The target was a UDP-glucuronosyltransferase from Apocrita, possibly a single domain of it.

Target sequence: MAIETLPREALLAFYASFAKIAPVKVLMKCSNTTKLPPGLPSNVMTLPWIQQIAVLRHKNTRVFITHGGLMGTQEAFYYGIPMIGIPVFADQIKNVRILVNKNMACMLNPDNINEETVDAALNALLKDPKYR

Starting minibinder: MFPFYIFLNVKISDEAWEKVQRALQEFQERFGDDFEEDEELIDELFEEFFENFDSDDVEEVFERFARRLRRRRR

A model of the two together, with the target as the first chain:
């Protein structure tokens, strides 16, 4: 599932929230940028190809936003990277709930993505010491 | 797949970030198809890029990889 398939309102909520956390930089995988709404913040970069392990092990990577696939969540957990989980399927929900209980994730409901819920999740993971 | 990665790096200026962004986009436009076919090269580029992401040398990293890609296409 690609980021460009999210509803326009959800993408715009991410744009607004990412702009607020500047100077924190955001690397976003996107295979088809022509489907993205305009207004991508200057602290966000898109690439169609990302080597996920290389990013997750980098000393400056602080948050991983994911649907909660098992491989990606296990990789981020191994490198100590807290996650925002946006699960769609039952196995993803289970994976993210386990991580929430371990203080390694916040869960966002894909049907309730807005500026307030994204702000809350980002601020928690970037600022609350319990996610360290 | 829905990966977002957030870097917190206070040493990178907005100017350096823009240079990285332009270099990556130009590199993808010129060599993106080559990347889809060569997983080892993609891995090497990412590893060297992210080791140097917070330095002034990022443009030299991309020029080195561009020269390697040109040699491999000959």
């Amino acid at each position: 599932m690609a980021i460009e398939t999210l509803p326009r309102e959800a993408l715009l909520a991410f744009y607004a929230s990412f702009a607020k956390i500047a100077p924190v930089k955001v690397l976003m995988k996107c295979s088809n940028t022509t489907k993205l709404p305009p207004g991508l913040p200057s602290n966000v970069m898109t690439l169609p190809w990302i080597q996920q392990i290389a990013v997750l092990r980098h000393k400056n990577t602080r948050v991983f936003i994911t649907h909660g696939g098992l491989m990606g969540t296990q990789e981020a957990f191994y490198y100590g990277i807290p996650m925002i989980g946006i699960p769609v399927f039952a196995d993803q929900i289970k994976n993210v709930r386990i991580l929430v209980n371990k203080n390694m994730a916040c869960m966002l409901n894909p049907d309730n993505i807005n500026e307030e819920t994204v702000d809350a999740a980002l601020n928690a993971l970037l600022k609350d010491p319990k996610y360290r | 797949m829905f990966p977002f990665y957030i870097f917190l790096n206070v040493k990178i200026s907005d100017e350096a970030w823009e240079k990285v962004q332009r270099a990556l986009q130009e590199f993808q436009e010129r060599f993106g198809d080559d990347f889809e076919e060569d997983e080892e090269l993609i891995d090497e580029l990412f590893e060297e890029f992210f080791e140097n992401f917070d330095s002034d040398d990022v443009e030299e990293v991309f020029e080195r990889f561009a020269r390697r890609l040109r040699r491999r296409r000959r």

All structures and outcomes here were computed, and none was confirmed by experiment.

Round 1 made three swaps in the binder: Asn9Ser, Trp17Tyr and Leu24Trp. Asn9 had touched the target's Asn60, Trp17 its Lys25, Ser42, Asn43 and Met45, and Leu24 its Met45 and Leu47. The set was computed to be unfavorable. The variant could not be placed reliably on the target, leaving no contacts to explain why.

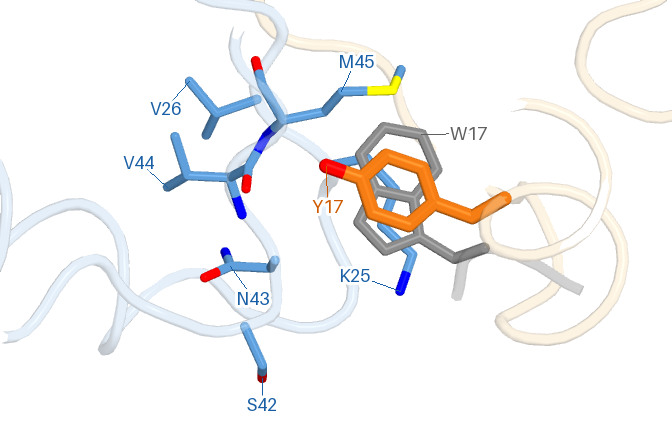
Trp17Tyr near the target's Lys25, Asn43 and Met45, with the old side chain gray, the new one orange and target residues blue. Here and below, any dashes link polar atoms that lie close in one sampled model; the text counts only contacts that most of the models share.

Round 2 returned to the starting design with Phe2Met, Phe4Ile and Phe46Trp. Phe2 and Phe4 had occupied a largely hydrophobic patch including the target's Leu6, Phe14, Phe18 and Ile86, while Phe46 lay against target residues Trp49 to Gln51. The swaps were predicted to be tolerated, but brought no gain and were not kept. Met2 and Ile4 touched less of the target, while Trp46 also reached its Leu27, Leu47 and Val55, so losses and gains may have cancelled.

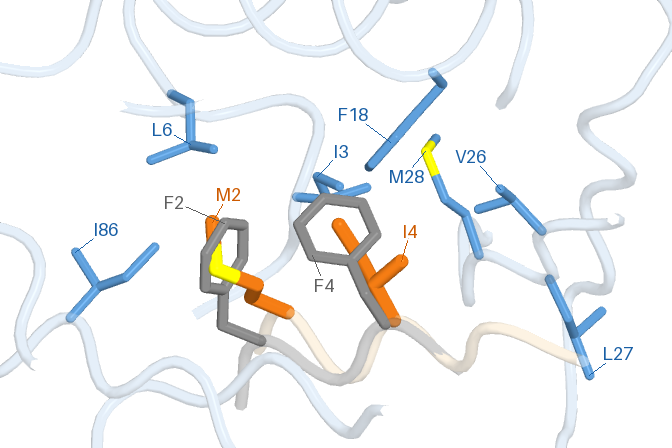
Phe4Ile and Phe2Met among the target's Ile3, Leu6, Phe18, Met28 and Ile86.

Round 3 paired Val10Leu with Gln28Leu. Val10 had lacked a consistent partner, and Gln28 had rested on the target's Pro48 and Trp49. The modelled interaction got much stronger, making this the best design so far. Leu10 reached the target's Lys25 and Asn60, while Leu28 kept the old contacts. Leucine plausibly suited those two rings better than a polar amide did, though either swap could have supplied the gain.

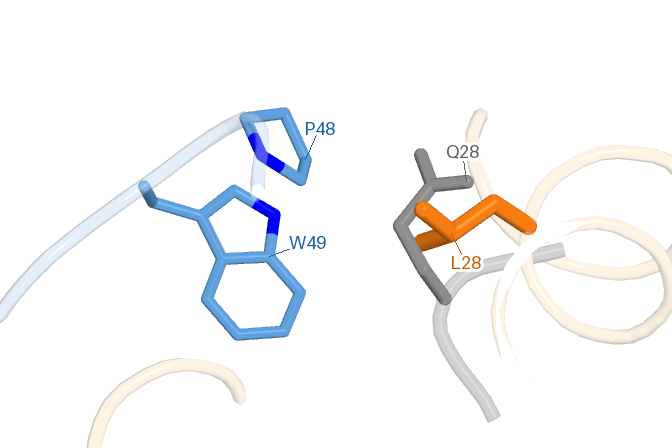
Gln28Leu beside the target's Pro48 and Trp49.

Round 4 tested Phe2Met alone. The ring had touched the target's Leu6, Phe14, Ile65, Thr66 and Ile86. The swap was predicted to diminish binding. Met2 gave up those contacts and made only a backbone hydrogen bond to the target's Met1, suggesting that a flexible chain anchored this loop less well than a ring.

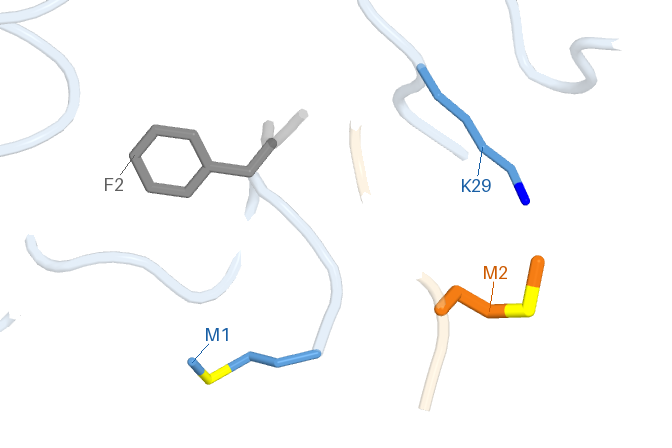
Phe2Met near the target's Met1 and Lys29, with the old binder laid onto the new pose.

Round 5 combined Phe7Glu and Gln21Leu. Phe7 had bonded to the target's Lys25 backbone and contacted its Leu27, Val55, Asn60 and Thr61. Gln21 had touched the target's Met45 and hydrogen-bonded to its Thr46 backbone. The pair was predicted to be severely damaging, and no dependable binding arrangement emerged. Burying a charge against leucine and valine was a likely cost, although leucine at position 21 also could not make a side-chain hydrogen bond.

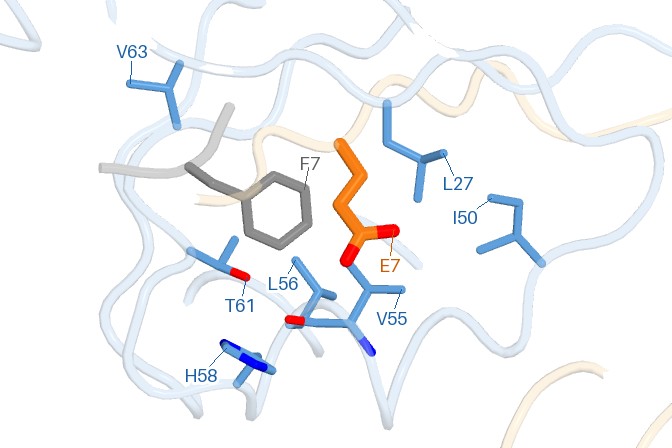
Phe7Glu near the target's Leu27, Val55 and Thr61, with the variant laid onto the earlier design's pose.

Round 6 introduced Pro3Ile, Asp43His and Phe46Trp. Pro3 had contacted the target's Lys29 and Phe64, Asp43 had hydrogen-bonded to its Gln51, and Phe46 had spanned its Leu47, Trp49 to Gln51, and Val55. The modelled interaction stayed about level, and the swaps were dropped. Ile3 kept proline's partners, His43 still bonded to the target's Gln51, and Trp46 retained part of the old footprint, so the replacements apparently did similar jobs.

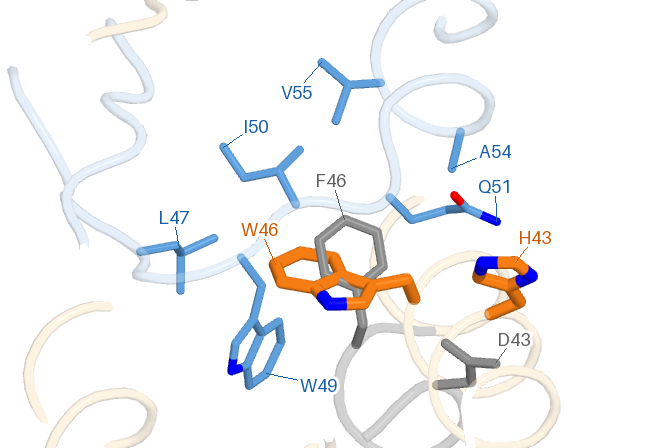
Phe46Trp and Asp43His near the target's Leu47, Trp49 and Gln51.

In round 7 came Ile6Phe and Leu24His. Ile6 had sat among the target's Ile21, Val26 and Val63, with backbone bonds to its Arg62 and Val63, while Leu24 touched its Leu47. The pair was computed to be highly unfavorable, and the variant's position on the target was uncertain. Phenylalanine may have crowded the paired strands, or histidine may have been too polar for a leucine neighbor.

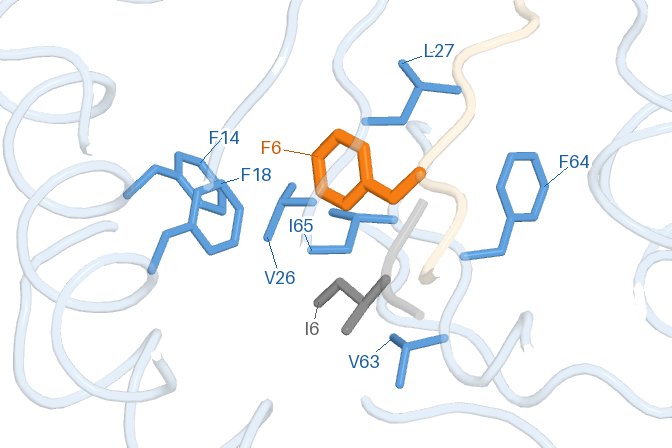
Ile6Phe near the target's Phe18, Val26 and Val63, with the variant laid onto the earlier design's pose.

Round 8 made the single swap Phe4Leu. Phe4 had nestled among the target's Phe14, Phe18, Val26, Met28 and Ile65, also bonding to the Ile65 backbone. The modelled interaction got weaker. The binder shifted, Leu4 touched only the target's Ile3 and Ile65, and the backbone bonds from binder positions 3 and 4 disappeared. Filling this pocket probably helped hold the strand in place.

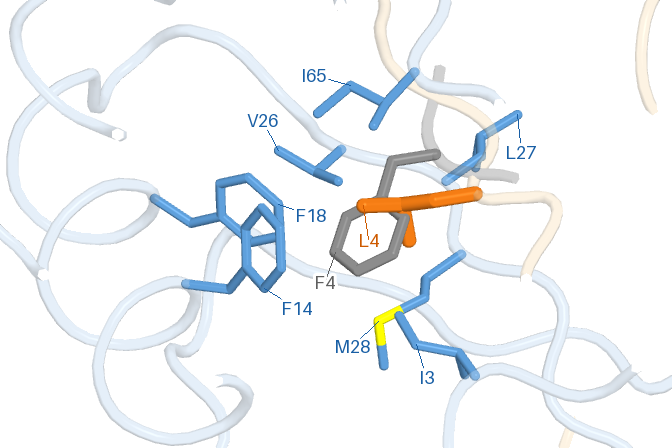
Phe4Leu among the target's Phe14, Phe18, Met28 and Ile65.

Round 9 tried Pro3Ala, where proline had leaned on the target's Lys29 and Phe64 and bonded to the Lys29 backbone. This was predicted to boost binding greatly and became the best design so far. Ala3 kept only the backbone bond, but the neighboring Phe2 gained a hydrogen bond from its backbone to the target's Thr66. A small side chain may have let the strand settle more favorably, which apparently mattered more than the lost packing.

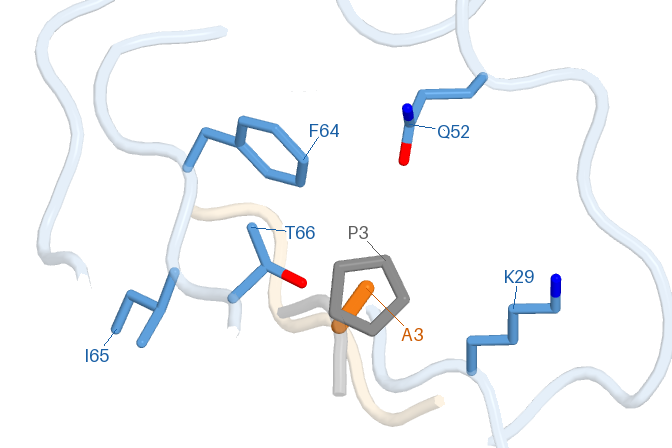
Pro3Ala near the target's Lys29, Phe64 and Thr66.

Round 10 changed the same position with Ala3Leu. Alanine's only contact had been its backbone bond to the target's Lys29. The swap was predicted to be very damaging. Leu3 added contacts with the target's Lys29, Phe64 and Thr66, yet Phe2 lost its bond to Thr66. Bulk here seemed to hinder the backbone, so touching more of the target did not make a better design.

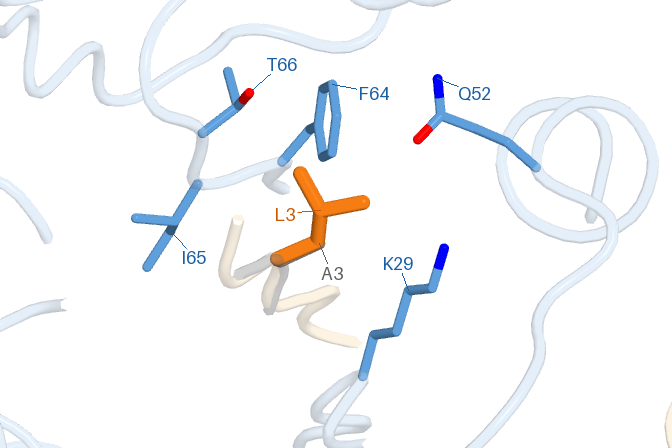
Ala3Leu near the target's Lys29, Phe64 and Thr66.

Round 11 brought together Leu8Glu, Gln21Ser and Glu47Tyr. Leu8 had touched the target's Val24, Arg62 and Leu126 and bonded to its Asn60. Gln21 had contacted the target's Met45 and Ser42 backbone, while Glu47 only grazed its Gln51. The trio was predicted to be advantageous and gave a new best design so far. Glu8 kept leucine's contacts and added salt bridges to the target's Arg62 and Arg132. Ser21 stayed against the target's Met45, and Tyr47 lay on its Gln51 and Ala54. Charge pairing was a plausible contributor, but no swap was tested alone.

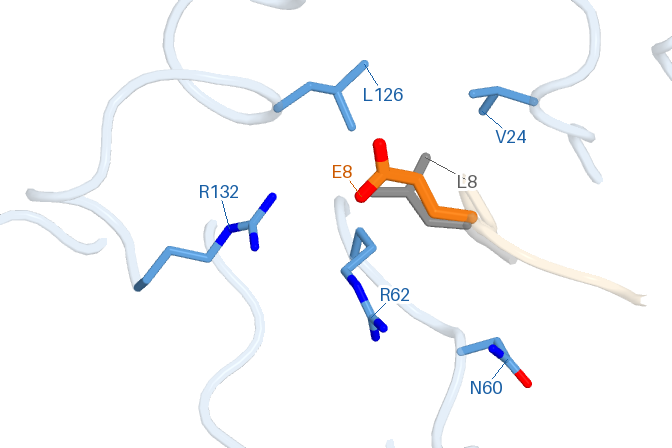
Leu8Glu near the target's Val24, Arg62 and Arg132.

Round 12 applied Phe2Met to this design, in which Phe2 contacted the target's Ile3, Leu6, Ile65, Thr66, His67 and Ile86. The modelled interaction got far weaker. Met2 retained only the target's Leu6, His67 and Ile86 and lost the backbone bond to Thr66. The ring probably supported both the packing and that bond.

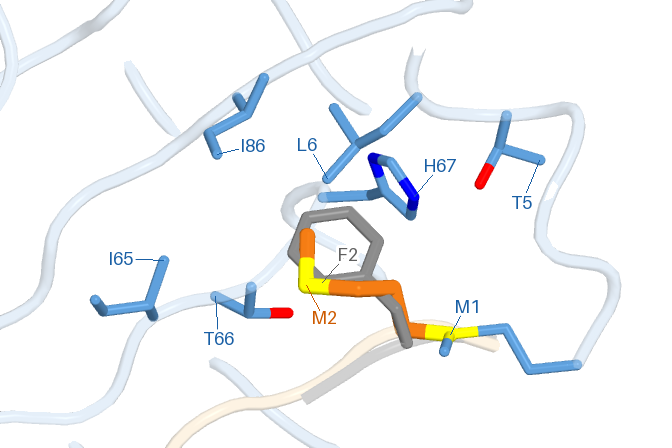
Phe2Met among the target's Leu6, Thr66, His67 and Ile86.

Round 13 made Met1Ser at the binder's tip, where methionine had rested against the target's His67. The swap was computed to be strongly unfavorable. Ser1 lost that contact and instead made a backbone bond with the target's own Met1. Serine was probably too short to cover the histidine, although so small a contact change hardly explained the size of the drop.

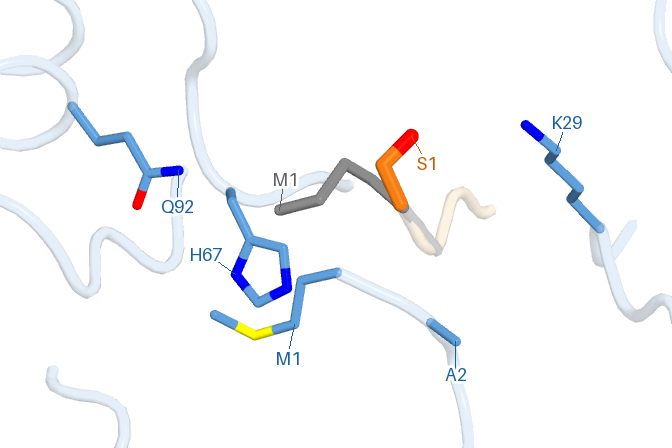
Met1Ser near the target's Met1, Lys29 and His67.

Round 14 paired Phe2Met with Gln25Ser. Phe2 had filled the pocket around the target's Leu6, Ile65 and Ile86, and Gln25 had hydrogen-bonded to both the backbone and side chain of its Thr46. The pair was predicted to diminish binding sharply. Met2 lost the target's Leu6 and Ile65 and the bond to Thr66, while Ser25 merely brushed target residues Thr46 to Pro48. Either loss could have contributed.

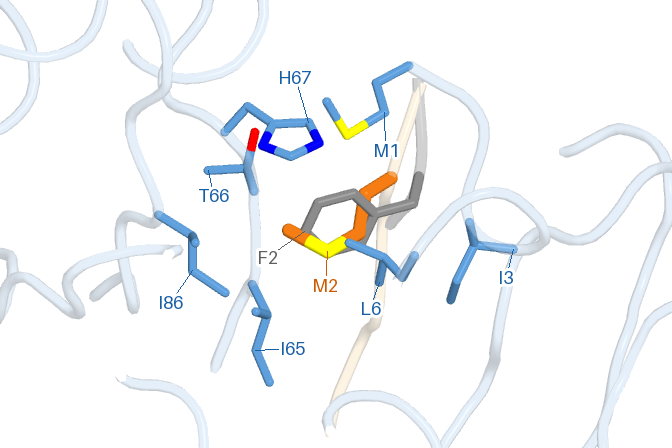
Phe2Met among the target's Ile3, Leu6, Ile65 and Ile86.

Round 15 tried Asp43Glu and Phe46Leu. Asp43 had hydrogen-bonded to the target's Gln51, and Phe46 had covered its Leu47, Trp49, Ile50 and Gln51. The modelled interaction got much weaker. Glu43 lost the hydrogen bond, and Leu46 had no lasting contact. Leucine may have been too small for a site where tryptophan had kept contact, but the longer acid could have shared the blame.

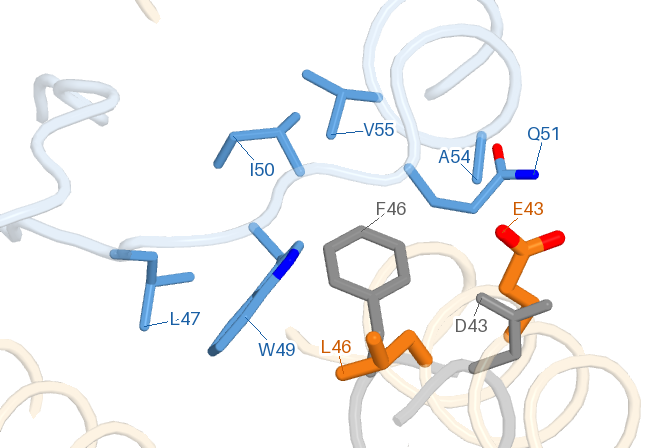
Phe46Leu and Asp43Glu near the target's Leu47, Trp49 and Gln51.

Round 16 isolated Gln25Ser, at the residue that had hydrogen-bonded to the target's Thr46. It was predicted to be highly damaging. Ser25 made no stable contact, and the binder's Leu28 and Phe49 lost touch with the target's Trp49 and Leu47, respectively. Serine can form hydrogen bonds, but it probably lacked the reach to do so here.

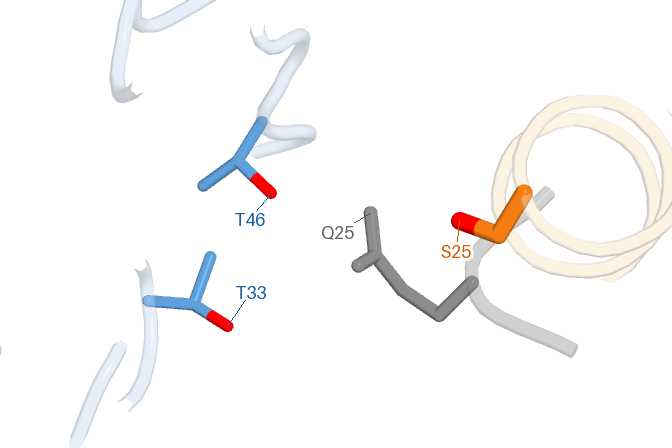
Gln25Ser near the target's Thr33 and Thr46.

Round 17 combined Phe2Met, Gln25Ser and Phe53Leu. Phe2 had occupied its pocket by the target's Leu6 and Ile65, Gln25 had bonded to the target's Thr46, and Phe53 had only skimmed its His58. The set was computed to be very unfavorable. Met2 and Ser25 again lost those contacts, while Leu53 stayed marginal. The first two swaps, each costly alone, probably accounted for the result.

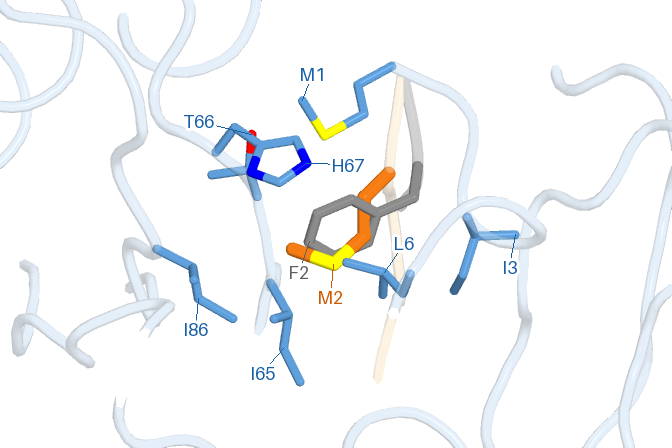
Phe2Met near the target's Leu6, Ile65, Thr66 and His67.

The best design overall came from round 11 and carried Pro3Ala, Leu8Glu, Val10Leu, Gln21Ser, Gln28Leu and Glu47Tyr. Its interface was confidently modelled, and it was predicted to bind far better than the starting design.

Final sequence: MFAFYIFENLKISDEAWEKVSRALQEFLERFGDDFEEDEELIDELFYEFFENFDSDDVEEVFERFARRLRRRRR

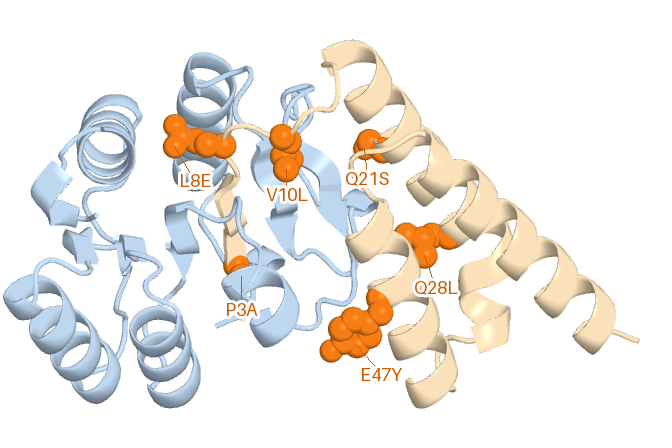
The whole final complex, with the target pale blue, the binder pale orange and side chains that differ from the start as orange spheres.

The predictions favored a binder strand, positions 3 to 7, hydrogen-bonded between the target's Lys25 to Lys29 and Arg62 to Ile65 stretches. Single swaps supported methionine at binder position 1, phenylalanine at 2 and 4, a small alanine at 3, and a glutamine at 25 long enough to reach the target's Thr46. Tyr5, never varied, also made extensive contact.

Less directly, grouped swaps favored hydrophobic Ile6, Phe7 and Leu10 in the binder, and an acid at 8 facing the target's Arg62 and Arg132. On the binder's helices they favored Trp17, Leu24, Leu28 and an aromatic at 46, covering the target's Met45 to Trp49. The changes to avoid, by these predictions, were shortening the side chains at 1 or 25, removing the rings at 2 or 4, and adding bulk at 3. Charge at 7, extra bulk at 6 and a smaller residue at 46 were also suspect, though never tested alone.